Mutations at a helical interface on a bacterial heptose-bisphosphate phosphatase

The starting design was a minibinder of 64 residues, modelled against D-glycero-alpha-D-manno-heptose-1,7-bisphosphate 7-phosphatase from Alteromonadales, of which the sequence used may be a single domain. Structures and binding outcomes alike were computed, and every verdict on binding below rests on a predicted score for the interface, not on a measurement.

Target sequence: MLNKGLFLDRDGVINVDKGYVGNVADFEFMDGIFQLIKQFTKLGFIPIIITNQSGIGRGFYTEETFLKLCEWMNSRFAEHDIAPIPVYFCPHHPTDARGEYLADCQCRKPQPGLFFKAAKDYRVDLSQSIMIGDSLRDLEAAEAAGIPVRLWVTEIKQNQIASSCTHSYNTLSEIDPMTIHPNGVGKNA
Starting design: MEGLSPEERVKKLDEIKNALRELRDDIIFAFQQLAETNPGIDFEKIKKILNEVYARVVKKILSQ

The two are predicted to dock like this:
């Protein structure tokens, strides 16, 4: 059977968004992220990171430097008993990038291409999956990929939910995975 | 923001926040380019200041 995915943006979800975070010195984990990932994995979700990393294409750091940061990040996850999390990234920028990274690609969000690639690689049913993002544009990418549960973590206060998100929270710690169910199989099989 | 439905207001606030984030990022990019040819520029300090300004402006806009 296919797996359920927990799709995560990196900047603003895993780490504090500081613009072009490409090294350990700039990387600050968001409060509550380790516990949140553990709670979802206990419910059978496979965490996968989907991130735009135009800092590579714009020359702030290399792919090699970024991949080393991912290894470091996963060593921090291991300290919290979290298995390595695969990272899918787009290094391109359509107007301001170096060399081959100057591209109008299919992998840069809001394009859904990386979700489809990850779903193929990890045998994920996107219709049984969840996305957590900090911007509505990134949740629109998840919607385009057919992900029905789209959690928005934002300091914007509201009583209404925008159509691109299905749930809205001010902090990661407010998310209770036990209350979140993608459309799918009944409990009484 | 006056005259917008609650949902329209939330979407507009997110659009403004994203535009401010893009502005911060483009300023960082411009200073990174300058720092490549001007070794006296303290690029890390500039990034820190820009993030502090960005956070303050966002907080102001999002607080009522």
């Amino acid at each position: 059977m296919l797996n359920k995915g927990l799709f995560l943006d990196r900047d603003g979800v895993i780490n504090v968004d500081k613009g072009y975070v490409g090294n350990v010195a700039d990387f600050e984990f968001m409060d509550g992220i380790f516990q949140l990932i553990k709670q979802f994995t206990k419910l059978g979700f496979i965490p996968i990171i989907i991130t735009n990393q135009s800092g590579i294409g714009r020359g702030f750091y290399t792919e090699e430097t970024f991949l080393k940061l991912c290894e470091w990040m996963n060593s921090r996850f291991a300290e919290h008993d979290i298995a390595p999390i695969p990272v899918y990234f787009c290094p391109h920028h359509p107007t301001d990038a170096r060399g081959e990274y100057l591209a109008d690609c299919q992998c840069r969000k809001p394009q859904p291409g990386l979700f489809f690639k990850a779903a193929k690689d990890y045998r994920v049913d996107l219709s049984q999956s969840i996305m957590i993002g900090d911007s509505l544009r990134d949740l629109e990418a998840a919607e385009a990929a057919g992900i029905p549960v789209r959690l928005w973590v934002t300091e914007i206060k509201q009583n209404q939910i925008a159509s691109s998100c299905t749930h809205s929270y001010n902090t990661l710690s407010e998310i209770d995975p036990m209350t979140i169910h993608p459309n799918g199989v009944g409990k009484n099989a | 923001m006056e005259g917008l439905s609650p949902e329209e207001r939330v979407k507009k606030l997110d659009e403004i926040k994203n535009a401010l984030r893009e502005l911060r990022d483009d300023i960082i990019f411009a200073f990174q380019q300058l720092a490549e040819t001007n070794p006296g520029i303290d690029f890390e300090k500039i990034k820190k200041i820009l993030n502090e300004v960005y956070a303050r402006v966002v907080k102001k806009i999002l607080s009522q």

The binder sat on the target mainly through its long first helix, with a few contacts from the second. At one end of the first helix, Glu7 hydrogen-bonded to the backbone of target Ser163, while Val10 and Leu13 lay against target Trp152, Gln158 and Ile156. In the middle, charges dominated: binder Asp14 hydrogen-bonded to the backbone of target Leu136, Lys17 paired with target Glu155, Arg21 with target Asp17 and Asp134, Glu22 with target Arg137, and Arg24 with target Asp17. Further along, binder Ile28, Phe29 and Gln32 covered target Phe60. From the second helix, Lys47 paired with target Asp26, Asn51 hydrogen-bonded to the backbone of target Lys18, and Leu62 rested on target Glu155 and Ile156.

The first mutant carried R21P and R24T, both in the first helix. Arg21 formed salt bridges with target Asp17 and Asp134; Arg24 paired with target Asp17, hydrogen-bonded to its backbone and lay along target Lys18. The mutant was predicted to bind far more weakly, and the working design was unchanged. The model gave no reliable placement, so no new contacts can be described. Both mutations remove a positive charge facing target acids, and proline is poorly tolerated inside a helix, which probably explains the loss.

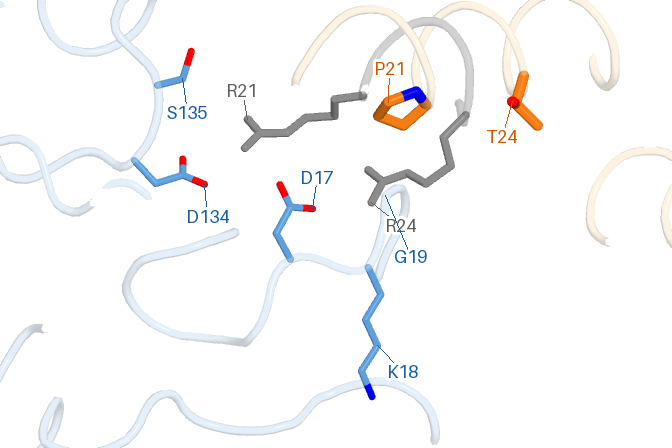
Close-up of R21P and R24T, with the old side chains in gray, the new ones in orange and target residues Asp17, Lys18, Gly19, Asp134 and Ser135 in blue. Here and below, any dashes link polar atoms that lie close in one sampled model; the text goes by what most predictions agree on, which may be fewer bonds.

The next mutant combined D14K in the first helix with L62E in the second. Asp14 hydrogen-bonded to the backbone of target Leu136 and touched Leu136 and Trp152, while Leu62 covered target Glu155 and Ile156. Computed binding went down sharply, and neither mutation was kept. Again the binding mode was not predicted with confidence. A plausible reason is that Lys reverses the charge at position 14 while Glu puts a negative charge beside target Glu155; the pair does not show which mattered more.

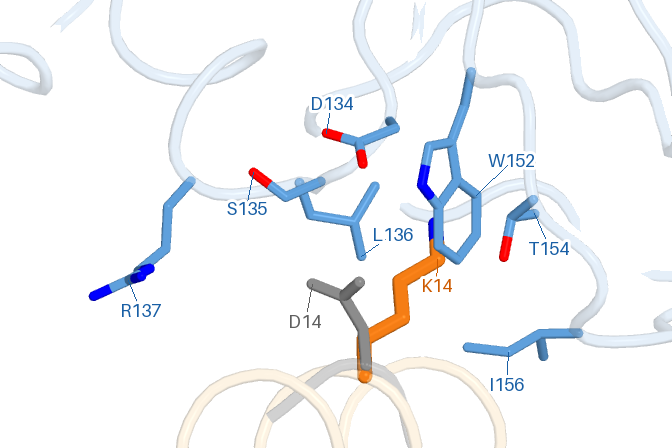
Close-up of D14K laid onto the earlier design's pose, with target residues Asp134, Ser135, Leu136, Arg137, Trp152, Thr154 and Ile156.

F29M and Q32S came next, near the far end of the first helix. Phe29 lay against target Arg58 and Phe60, and Gln32 also touched Phe60. This time the modelled interaction got stronger, and both mutations entered the working design. Met29 kept both of its predecessor's contacts and added target Tyr20, while Ser32 still touched Phe60. The flexible, unbranched Met may fit among these side chains better than a rigid ring, though the two mutations were not tested apart.

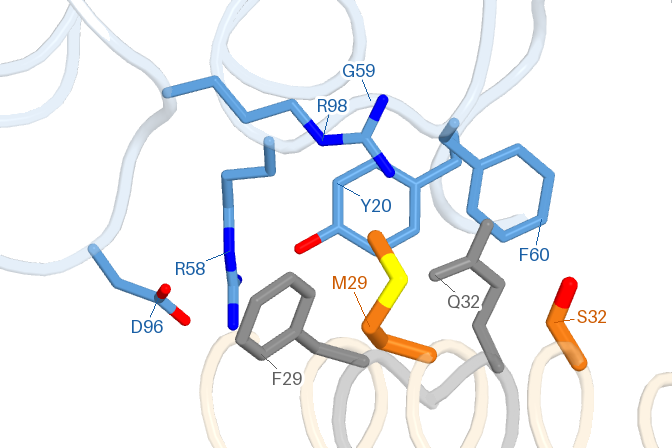
Close-up of F29M and Q32S, with target residues Tyr20, Arg58, Gly59, Phe60, Asp96 and Arg98.

E22K was then combined with L62E. Glu22 formed a salt bridge with target Arg137, and in the working design Leu62 lay against target Ile156. The pair was predicted to destabilize the complex severely, so the working design stood. Lys22 came close to target Arg58, a like charge, although it gained a salt bridge with target Asp96; Glu62 sat near target Glu155, also a like charge, and binder Phe43 lost its contact with target Phe60. Charge repulsion at both sites is the likely cause.

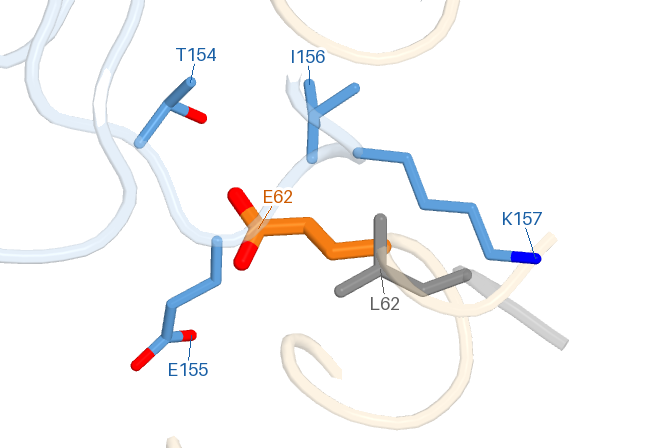
Close-up of L62E, with target residues Thr154, Glu155, Ile156 and Lys157.

Another mutant paired D25E in the first helix with K47M in the second. Asp25 touched target Tyr20, and Lys47 formed a salt bridge with target Asp26. The double mutant was predicted to bind more tightly, and both mutations were carried forward. Glu25 still rested on Tyr20, whereas Met47 made only slight contact with target Lys18 and Gly19. Binder Ile28 gained a contact with Gly19, and binder Glu44 no longer sat near the like-charged Asp26. These small changes do not clearly explain the gain, especially as a salt bridge was lost, and the credit cannot be divided.

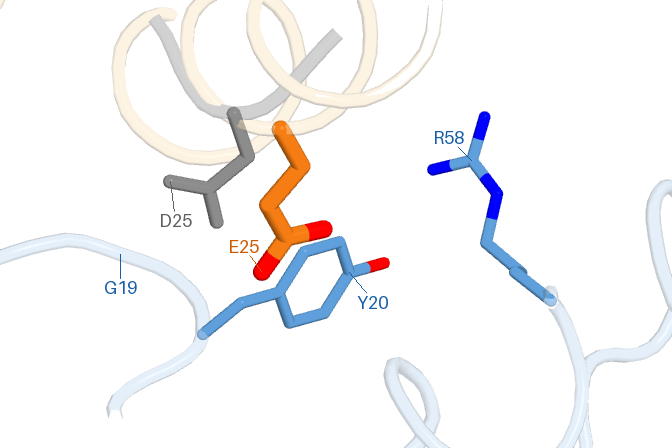
Close-up of D25E, with target residues Gly19, Tyr20 and Arg58.

L13Y and E22T were introduced together in the first helix. Leu13 lay against target Ile156, and Glu22 held its salt bridge with target Arg137. Computed binding fell a long way, and the working design was retained. Tyr13 still touched Ile156, but Thr22 had no lasting contact with the target, and binder Lys11 and Asn18 lost theirs with target Leu136 and Arg137. The uncharged Thr cannot replace the salt bridge, and the bulkier Tyr may have added strain.

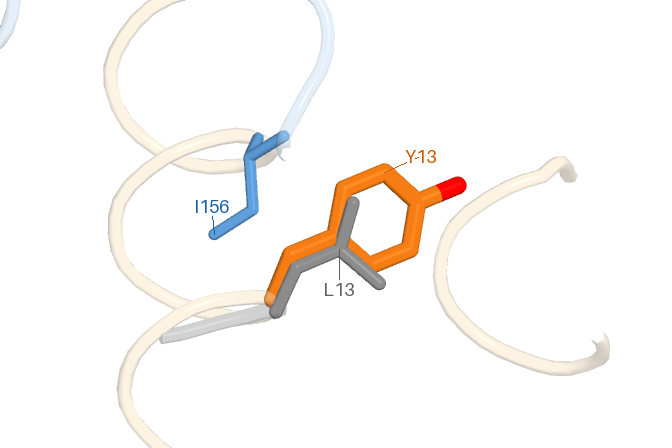
Close-up of L13Y, with target residue Ile156.

In the mutant with D14E and R21L, the first position had an acid hydrogen-bonded to the backbone of target Leu136 and the second a salt bridge to target Asp17 and Asp134. The complex was predicted to be much less stable, and the mutant was set aside. No dependable pose emerged. Leu21 lacks the charge to pair with the two acids; Glu14 keeps its charge but is longer, so its size may also have counted.

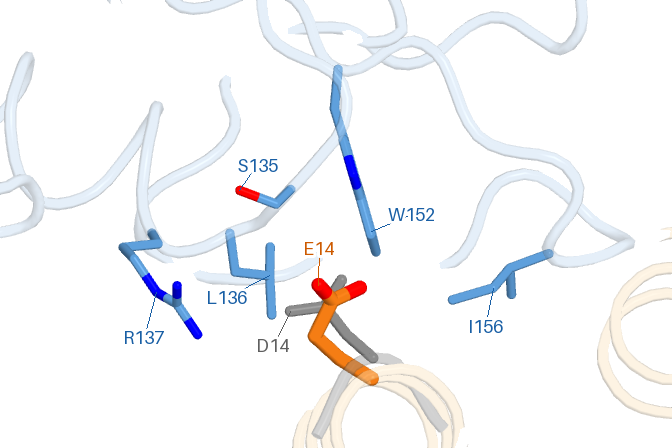
Close-up of D14E, with target residues Ser135, Leu136, Arg137, Trp152 and Ile156.

R21E was next joined with M29F, which restored the original residue at position 29. Arg21 paired with target Asp17 and Asp134, and Met29 touched target Tyr20, Arg58 and Phe60. The modelled interaction became far weaker, leaving the working design in place. Glu21 now faced the same two acids with a like charge, and Phe29 lost Tyr20. Among other changes, binder Lys17 lost its salt bridge with target Glu155. Repulsion at position 21 is the simplest explanation.

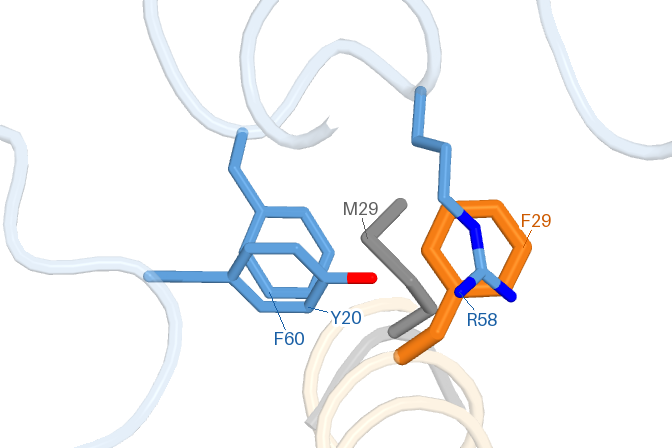
Close-up of M29F, with target residues Tyr20, Arg58 and Phe60.

R21F with M29I altered the same two positions, with the same contacts at stake. The pair was predicted to bind much more weakly and was not adopted. The model did not settle on a trustworthy arrangement. Phe21 has no charge to offer the target acids, and the branched Ile is shorter than Met; either could have contributed.

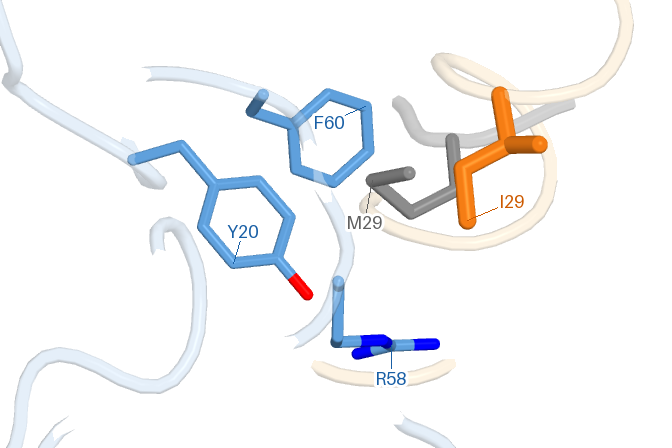
Close-up of M29I, with target residues Tyr20, Arg58 and Phe60.

D14N and R24Y followed. Asp14 held the backbone of target Leu136 and touched Trp152, while Arg24 paired with target Asp17 and lay on Lys18. Computed binding dropped heavily, and the working design was kept. Here too the placement was uncertain. Asn is close to Asp in size but uncharged, and Tyr lacks the positive charge of Arg, so the lost charges are the probable reason.

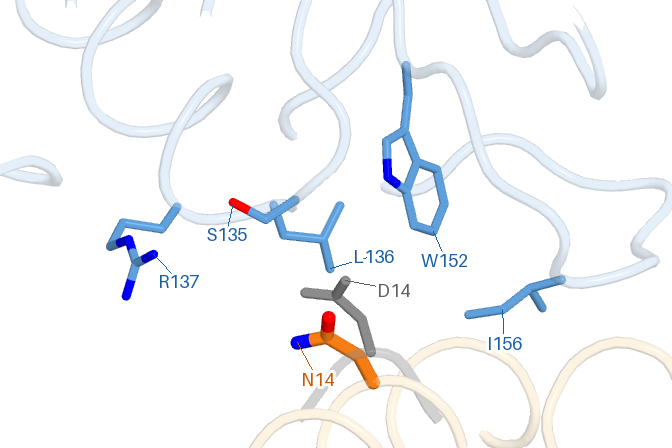
Close-up of D14N, with target residues Ser135, Leu136, Arg137, Trp152 and Ile156.

The mutant with R24M and M29L changed the Arg24 salt bridge to target Asp17 and the Met29 contacts with target Tyr20, Arg58 and Phe60. It was predicted to bind far less tightly and was dropped. The binder shifted on the target: Met24 touched only Gly19, Leu29 kept only Phe60, and binder Lys17 exchanged target Glu155 for Asp134. Losing the charge at position 24 probably contributed.

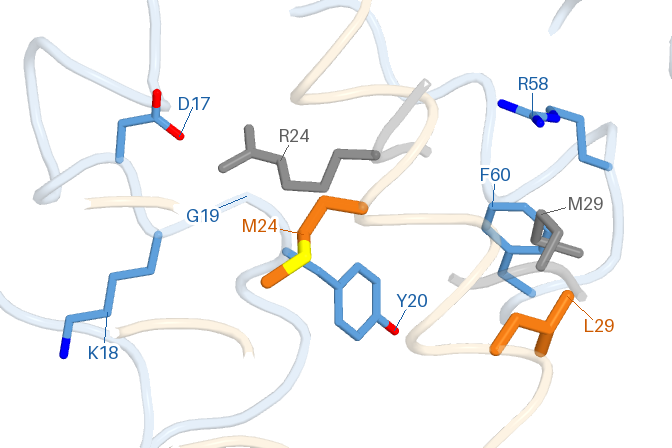
Close-up of R24M and M29L, with target residues Asp17, Lys18, Gly19, Tyr20, Arg58 and Phe60.

E7T and D14L affected two hydrogen bonds to target backbone, from Glu7 to Ser163 and from Asp14 to Leu136; Glu7 also touched target Ala162. The outcome was a large predicted loss of stability, and neither mutation was retained. No clear pose was obtained. Leu14 cannot form the side-chain hydrogen bond that Asp made, which may account for part of the loss.

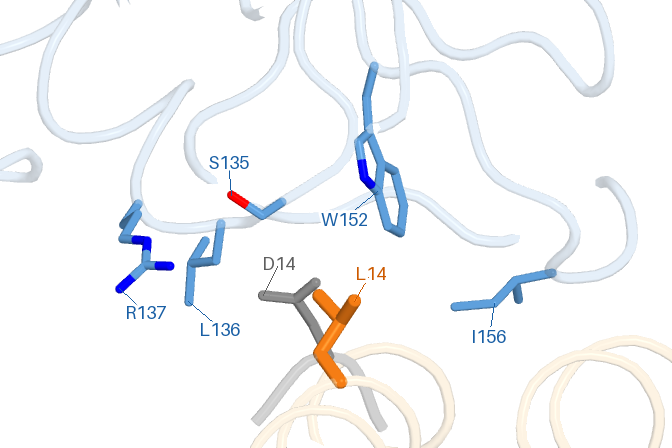
Close-up of D14L, with target residues Ser135, Leu136, Arg137, Trp152 and Ile156.

L13I was combined with R24H. Leu13 lay against target Ile156, and Arg24 paired with target Asp17 and touched Lys18. The modelled interaction weakened greatly, and the working design did not change. Ile13 kept its contact, but His24 touched Gly19 instead, with no salt bridge. Binder Lys17 moved from target Glu155 to Asp134, and Arg21 lost Asp134. His is smaller than Arg and often uncharged, a likely handicap beside Asp17.

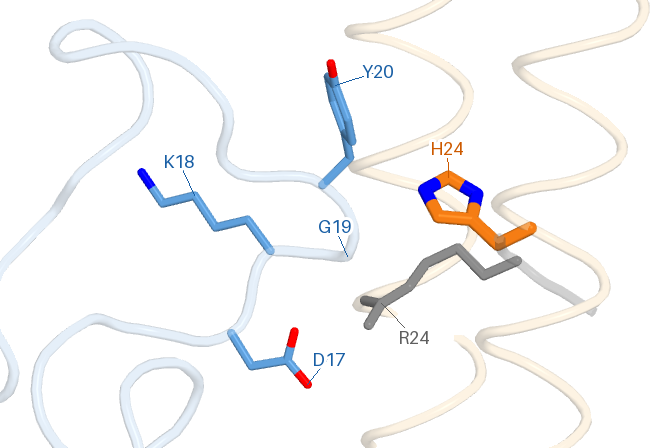
Close-up of R24H, with target residues Asp17, Lys18, Gly19 and Tyr20.

L13R and F43I spanned both helices: Leu13 touched target Ile156, and Phe43 touched target Phe60. The mutant was predicted to bind much less tightly, so it was not carried forward. Arg13 still reached Ile156, but Ile43 held no lasting contact, and binder Met29 lost Tyr20. A charged side chain suits a greasy neighbour poorly, and Ile lacks the aromatic ring of Phe.

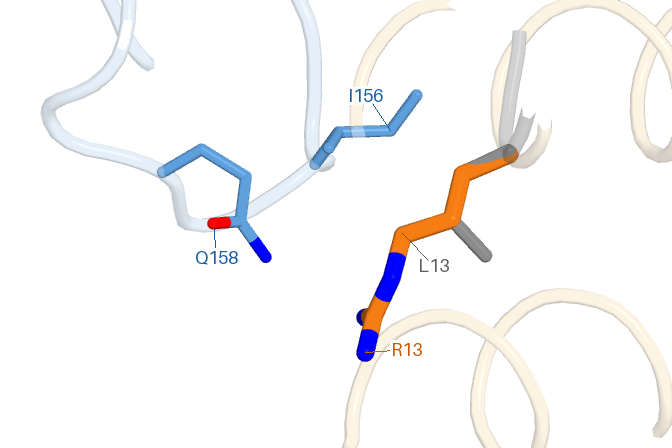
Close-up of L13R, with target residues Ile156 and Gln158.

S32T and N51Y were also tried together. Ser32 touched target Phe60, and Asn51 hydrogen-bonded to the backbone of target Lys18. Computed binding again went down by a large margin, and the working design stayed as it was. The pose could not be relied on. Tyr is much larger than Asn and may not fit where Asn51 sat; the effect of the smaller S32T change is unknown.

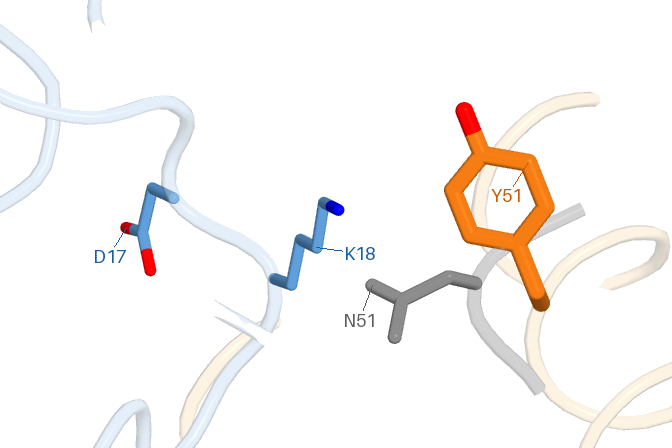
Close-up of N51Y, with target residues Asp17 and Lys18.

F43N and N51Q changed the second helix alone, at the contact with target Phe60 and the hydrogen bond to the backbone of target Lys18. The pair was predicted to destabilize the complex strongly, and it was rejected. Asn43 made no lasting contact, while the longer Gln51 hydrogen-bonded to the backbone of target Asp17 instead. Binder Met29 also lost Tyr20. Replacing an aromatic side chain with a small polar one next to Phe60 is a reasonable cause.

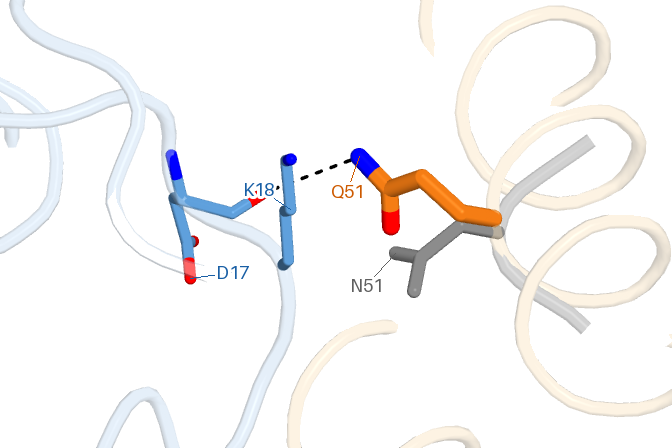
Close-up of N51Q, with target residues Asp17 and Lys18.

The best design overall was therefore the starting sequence with D25E, F29M, Q32S and K47M, predicted to bind far more tightly than the start, with a confidently modelled interface.

Final design: MEGLSPEERVKKLDEIKNALRELREDIIMAFSQLAETNPGIDFEKIMKILNEVYARVVKKILSQ

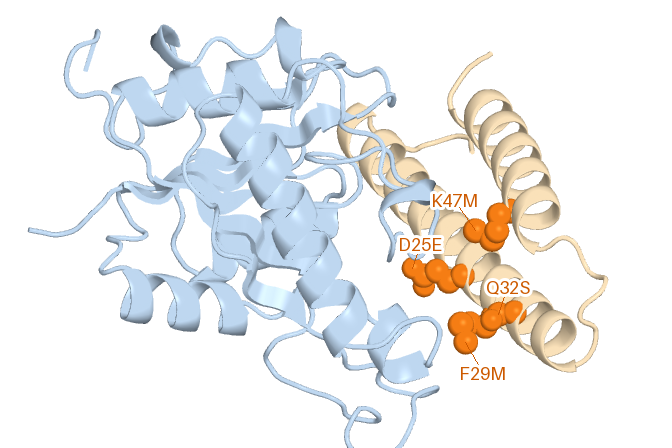
The whole final complex, with the target in pale blue, the binder in pale orange and the side chains that differ from the start as orange spheres.

For this target, the predictions favor a first helix whose charges match those opposite. Positions 21 and 24 call for Arg, facing target Asp17 and, at 21, Asp134; every neutral or acidic replacement tried there came in a mutant that was much weaker. Position 14 appears to need Asp itself, since Lys, Glu, Asn and Leu all accompanied large losses, and position 22 favors Glu opposite target Arg137. Leu is preferred at 13 and 62, beside target Ile156, and an acid at 62 is best avoided near Glu155. Around target Tyr20 and Phe60, Met at 29 did better than Phe, Ile or Leu in the combinations tried, and Phe at 43 seems worth keeping. Asn at 51 suits the backbone of target Lys18, where both longer Gln and bulky Tyr coincided with losses. Glu7 is best left in place, though on the evidence of one double mutant. Because every mutant carried two mutations, these remain preferences for positions, not proven effects of single residues, and whether any of the designs truly binds is unknown.